User: The target is biofilm growth-associated repressor from Pseudomonadota: MSSAPEVEIPSVDAMRRNSAQAGALLKTLGNPDRLLILCQINRGEICVGDLEASTGIGQPTLSQQLTVLRAQGLVKTRRGGKRMYYSLASPAASAVLLTLYQIYCHGGNDPPPGE

The starting design is an 84-residue minibinder: NAAALEAAAPDEMTPEEEQEFKEYRETLAEILKEDREERLRDLKYYRNYIRMDLEVEPFSRKLRRKLRAIVAEIEREIAELEAQ

A model of the two together, with the target as the first chain:
């Protein structure tokens, strides 16, 4: 008779899956071009032409990086007329990007709350 | 993996995929109405976008064939514009 043992926390298999998932995310984020792309997308939905202009990443590299990001579930797409739009699709990626922004872009142009 | 996605895919399109294909055609039609320089740029963007969809989406085999045909059409349009 199998039972639900109380040792779920120290499961090596669960730890391996969790670390693999986190590692895959970090490997995807560990590319400066992809970080720039994600930072721009994190600011709001953006079409590919504006993304090229704001990041300075041209074709075919931009499309190649967007393919990686989409395959990893970090971005999603929307067709809007003749434009292809990208938005952020991963809460985990958003949380990491916020942390990186706070570390590297800390205190820049963000005014304090109105007090 | 595109090859794994295609191997597992059904043959026929769903009604949802029929609607998606209509949207792919409508987008191309809008791009083809643009002036030459915008048209060339946007054809290249759209070709790359459809290639991305083919790589990551679990499309039916029939939709994949139809989208590959659109990519081939776009490639011909690009070649004609660049030869001018």
């Amino acid at each position: 008779m199998s039972s639900a043992p109380e040792v779920e926390i120290p499961s090596v298999d669960a730890m391996r899956r969790n670390s693999a998932q986190a590692g895959a995310l970090l490997k995807t984020l560990g590319n400066p071009d992809r970080l720039l792309i994600l930072c721009q997308i994190n600011r709001g939905e953006i079409c590919v032409g504006d993304l090229e202009a704001s990041t300075g990443i041209g074709q075919p590299t931009l499309s190649q990086q967007l393919t990686v990001l989409r395959a990893q579930g970090l971005v999603k797409t929307r067709r809007g007329g003749k434009r292809m739009y990208y938005s952020l699709a991963s809460p985990a990626a958003s949380a990491v990007l916020l942390t990186l922004y706070q570390i590297y872009c800390h205190g820049g142009n963000d005014p304090p709350p109105g007090e | 993996n595109a090859a794994a996605l295609e191997a597992a895919a059904p043959d026929e399109m769903t009604p949802e995929e029929e609607q998606e294909f209509k949207e792919y055609r409508e987008t191309l039609a809008e791009i083809l109405k643009e002036d030459r320089e915008e048209r060339l740029r946007d054809l290249k963007y759209y070709r790359n976008y459809i290639r991305m969809d083919l790589e990551v989406e679990p499309f039916s085999r029939k939709l994949r064939r139809k989208l590959r045909a659109i990519v081939a059409e776009i490639e011909r349009e690009i070649a004609e514009l660049e030869a001018q």

Where do they meet?

Expert: Binder helix 2 lies against target R79, G81 and K82. Helix 3 covers target V48, G49, E52, T67 and M84, among others, and forms salt bridges with target R70 and R83. All structures and binding effects here are predictions, not experimental findings.

User: Binder Y24 rests against target R79, and D53 pairs with target R70. What do Y24M and D53E do?

Expert: The modelled interface improves, and this design becomes the current lead. Binder E53 keeps the salt bridge, while M24 only grazes target R79. Hydrogen bonds to target G81 and T77 disappear, so the contacts do not explain the gain.

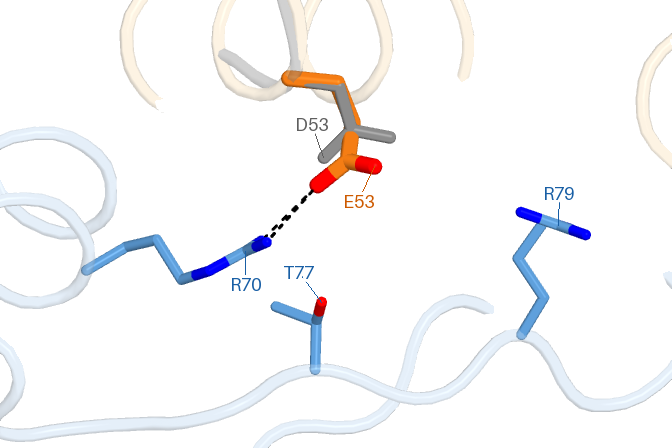
D53E near target R70, T77 and R79, with the old side chain gray, the new one orange and target residues blue. Throughout, dashed lines are the polar contacts of just the one model drawn; the text counts only contacts that most of the models share.

User: In helix 2, E20 forms a salt bridge with target R79. What about E20D?

Expert: The ranking holds steady, so E20 stays. Aspartate makes the same bridge, suggesting that either length of acid serves.

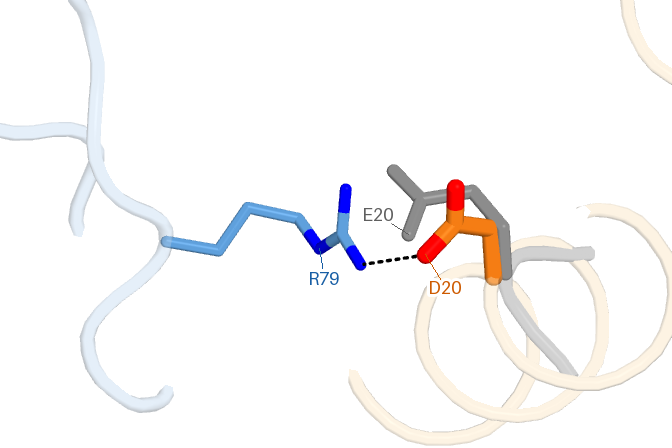
E20D beside target R79.

User: And Y45N, in helix 3?

Expert: Binder Y45 lies against target V48, G49 and Q59 and hydrogen-bonds to target E52. The replacement is predicted to weaken binding greatly. No reliable pose emerges, but asparagine is probably too small to cover the ring's patch.

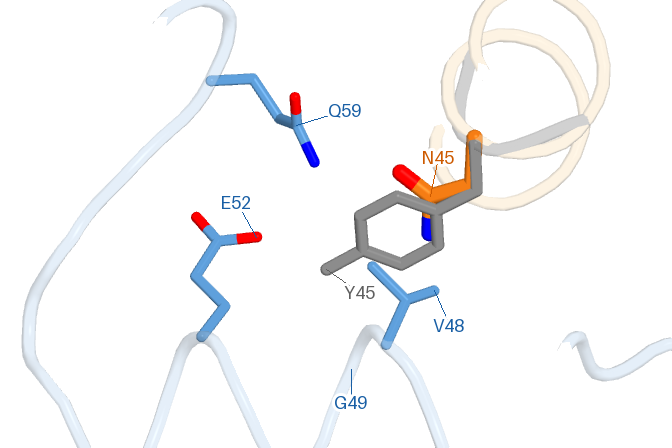
Y45N laid onto the earlier pose, near target V48, G49, E52 and Q59.

User: Binder R41 sits near another positive charge, target R83. How does R41V fare?

Expert: It is computed to be neutral and is not kept. Valine makes no lasting contact, and the repulsion it removes may cost little.

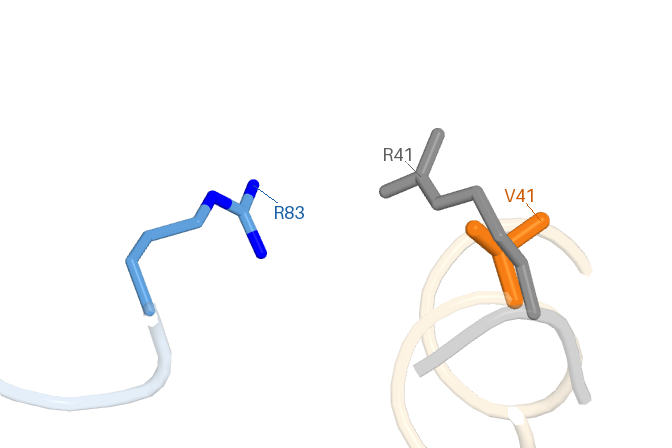
R41V beside target R83.

User: Y49, in helix 3, leans on target T77, R79 and M84. What happens with Y49D?

Expert: This design ranks higher and becomes the current lead. Aspartate touches only target M84. Binder M24 now meets target R79, and binder T27 and D42 settle against target K82, while binder E23, E30 and E34 lose contacts. A small acid may suit these positively charged surroundings.

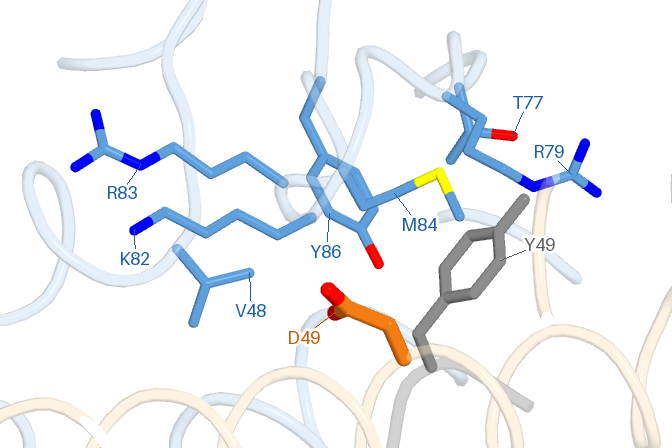
Y49D among target V48, T77, R79, K82, R83, M84 and Y86.

User: Binder D42 now has a salt bridge to target K82. What does D42N do?

Expert: Predicted binding hardly changes, and the current lead stands. Asparagine only brushes target K82, while binder T27 gains contact with target G81. The bridge seems dispensable.

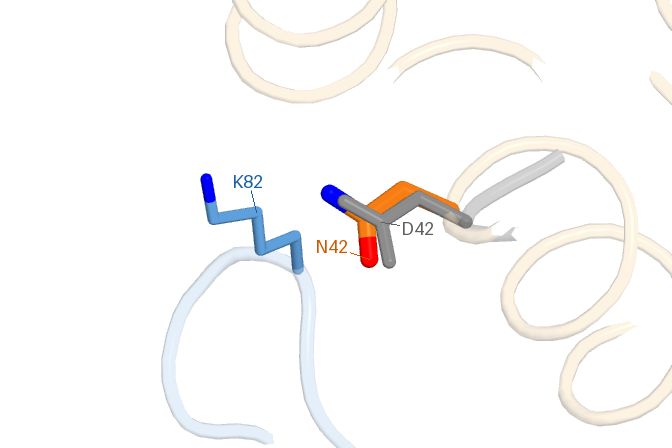
D42N beside target K82.

User: What about N1S, at the binder's tip, which has no steady contact?

Expert: It ranks level and is set aside. Serine does not engage the target either.

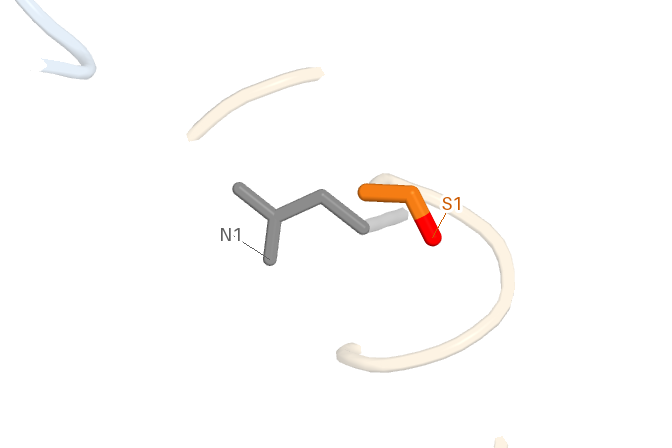
N1S, with no target residue close enough to draw.

User: Binder I31 and Y46 touch target K82, and binder M52 touches target T67, R70 and M84. What of I31V, Y46L and M52F together?

Expert: The modelled interface deteriorates sharply, leaving no trustworthy pose. A rigid ring may fit poorly where methionine bends, or the smaller side chains may loosen the hold on target K82. The effects cannot be separated.

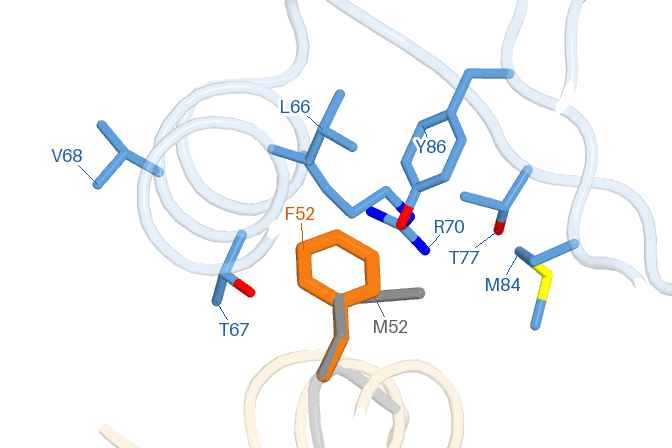
M52F laid onto the earlier pose, with target residues including T67, R70 and M84.

User: How about Y46I, E55G and E57P?

Expert: Binder Y46 contacts target K82, E55 contacts target T67, and loop residue E57 pairs with target R70. The combination is expected to hurt badly. Its pose is uncertain, but losing two acids and disturbing the end of helix 3 with glycine and proline could both contribute.

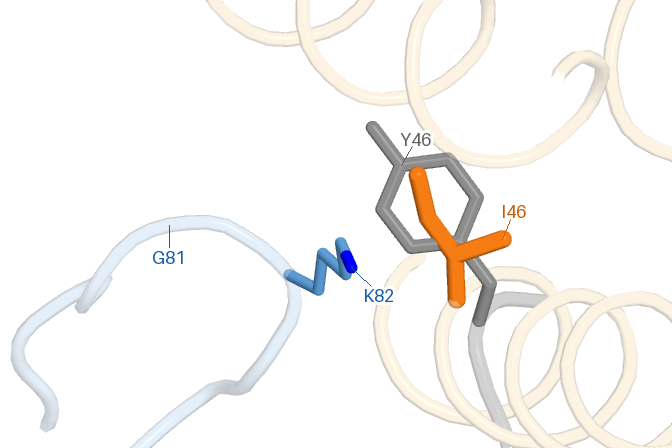
Y46I near target G81 and K82.

User: Binder Y45 covers target V48 and G49, N48 meets target S63, and M52 meets target T67, R70 and M84. What do Y45F, N48M and M52E give?

Expert: The design ranks far lower, with no dependable pose. Phenylalanine lacks the hydroxyl that can bond to target E52, and glutamate puts charge at a packing position, though no single cause is isolated.

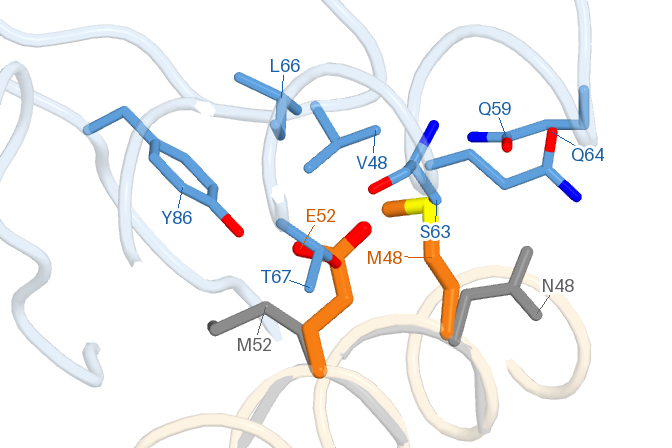
M52E and N48M laid onto the earlier pose, with target residues including Q59, S63 and T67.

User: Binder I31 rests on target K82, while E53 now pairs with target R79 and touches target M84. What about I31T with E53I?

Expert: The pair is computed to be strongly unfavorable. Threonine scarcely reaches target K82, and isoleucine loses the bridge and most contact with target M84. These losses apparently outweigh new contacts from binder E23 to target R79 and binder M52 to target Y86.

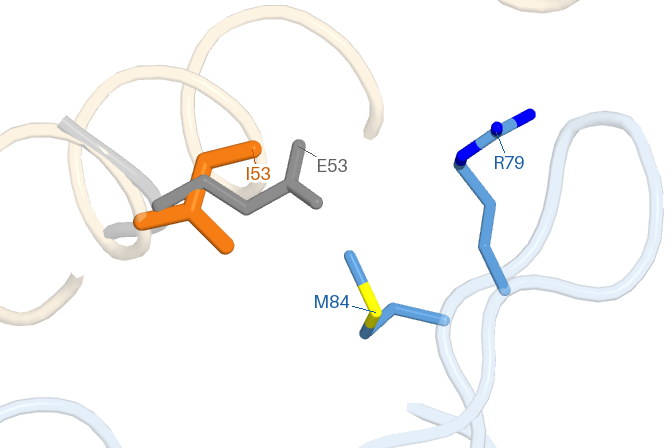
E53I near target R79 and M84.

User: Binder M24 touches target R79, and D42 pairs with target K82. How do M24Y and D42E fare?

Expert: They are predicted to weaken binding. Tyrosine still touches target R79. Glutamate stays against target K82 but bridges to target R83, and binder Y46 loses its contact. The contacts offer no clear cause.

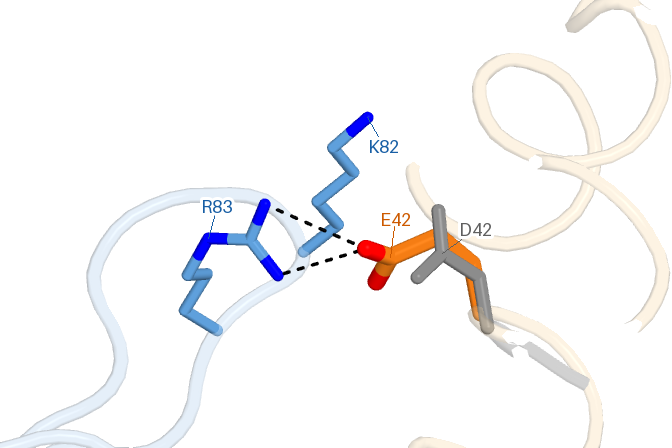
D42E near target K82 and R83.

User: What if Y45K replaces the ring that covers target V48 and G49 and bonds to target E52?

Expert: The ranking falls steeply. Lysine finds no stable partner despite the nearby acid, and binder M52 and E55 lose contact with target M84 and T67, respectively. Charge seems a poor substitute for the ring's broad surface.

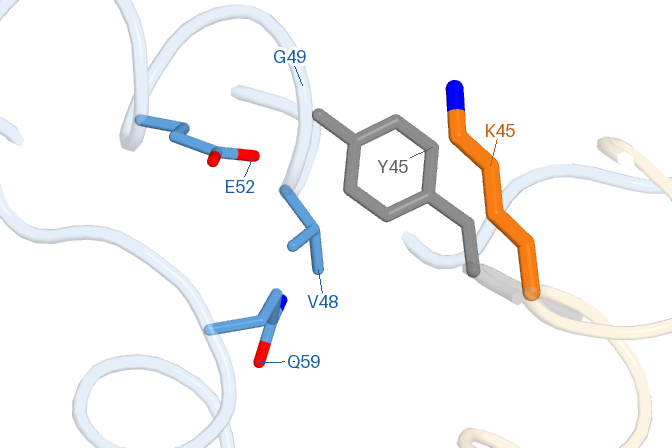
Y45K near target V48, G49, E52 and Q59.

User: Binder N1 has no partner, while loop residue E34 and helix residue D42 both pair with target K82. What about N1S, E34D and D42N together?

Expert: They are predicted to strengthen binding, and all three enter the current lead. Binder D34 keeps its bridge, N42 hydrogen-bonds to target R83, and Y46 leaves target K82. Since N1S and D42N are each neutral alone, the gain probably involves E34D, by itself or in combination.

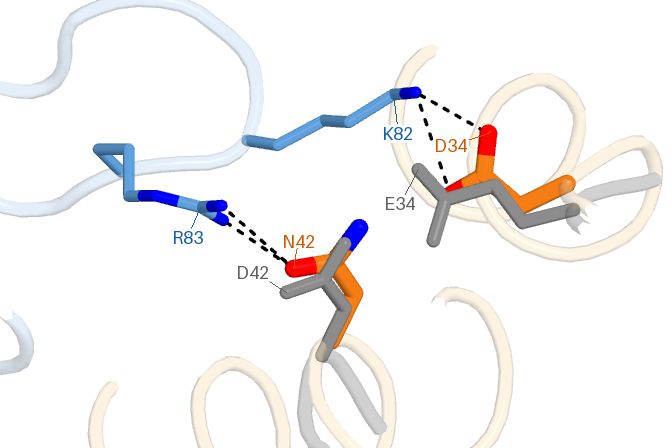
D42N and E34D near target K82 and R83.

User: With binder N42 bonded to target R83, what does N42Y do?

Expert: The ranking is much the same, so N42 stays. Tyrosine keeps that bond and lies against target K82 and R83, and binder E38 gains a bridge to target K82. Extra contacts need not bring a predicted benefit.

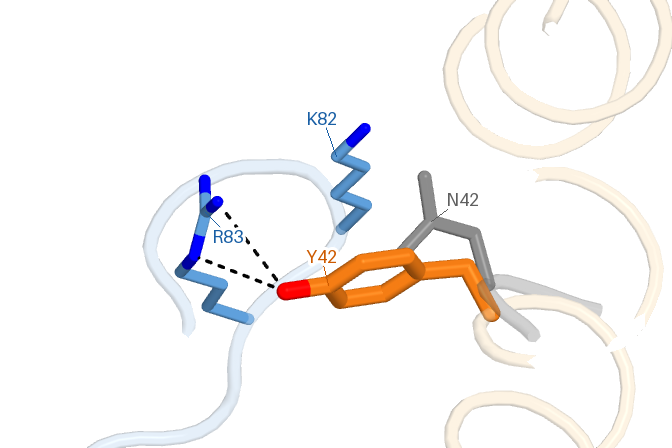
N42Y near target K82 and R83.

User: Binder V56 sits against target R70 and A71, and E57 pairs with that arginine. What of V56I and E57D?

Expert: They are expected to hurt. Both keep their partners, but binder M52 loses target M84 and binder E55 loses target T67. A bulkier side chain beside a shorter acid may shift helix 3.

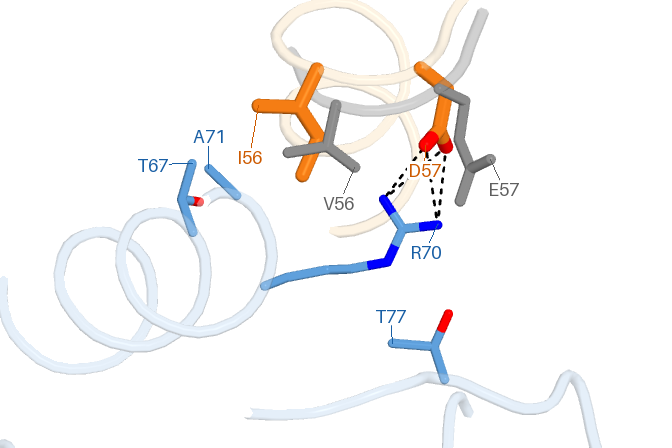
V56I and E57D near target T67, R70, A71 and T77.

User: And E53F, where glutamate pairs with target R79 and touches target M84?

Expert: The modelled interface deteriorates. Phenylalanine still touches target M84 but cannot form the bridge. Binder E23 picks up target R79 and binder N48 bonds to target S63, yet binder M24, T27 and M52 lose contacts. Packing alone seems insufficient here.

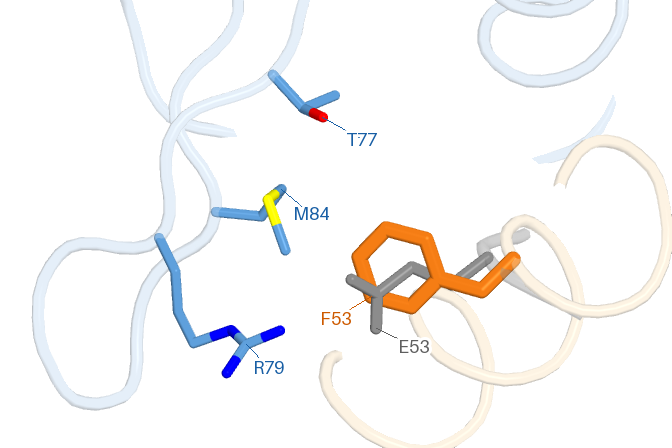
E53F near target T77, R79 and M84.

User: Which design is best overall?

Expert: The one carrying N1S, Y24M, E34D, D42N, Y49D and D53E ranks far higher than the start and has a confidently predicted interface: SAAALEAAAPDEMTPEEEQEFKEMRETLAEILKDDREERLRNLKYYRNDIRMELEVEPFSRKLRRKLRAIVAEIEREIAELEAQ

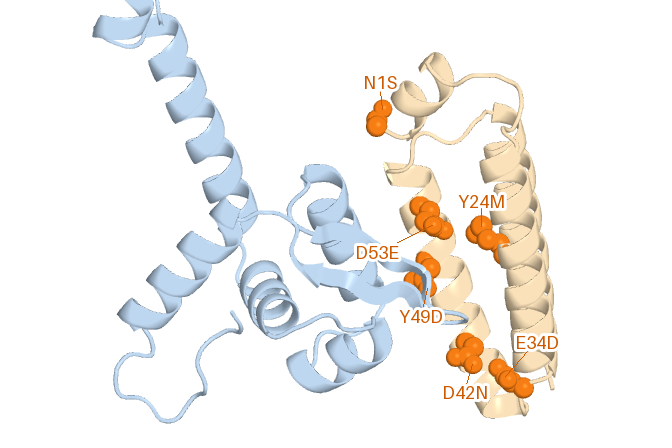
The final complex, with the target pale blue, the binder pale orange and side chains that differ from the start as orange spheres.

User: What does this target want from a binder?

Expert: Along binder helix 3, the predictions favor tyrosine at 45 against target V48, G49 and E52, a small acid at 49 beside target M84, and glutamate at 53 reaching target R79. Evidence from combined replacements also points, less firmly, to binder I31 and D34 at target K82, flexible M52 against target T67 and M84, and binder V56 and E57 at target R70. Binder positions 1, 20, 41 and 42 tolerate the single replacements tried.

The predictions disfavor asparagine or lysine at binder position 45 and hydrophobic residues at 53. Combinations that replace binder Y46 or M52, including one with glycine and proline at the end of helix 3, also rank far lower.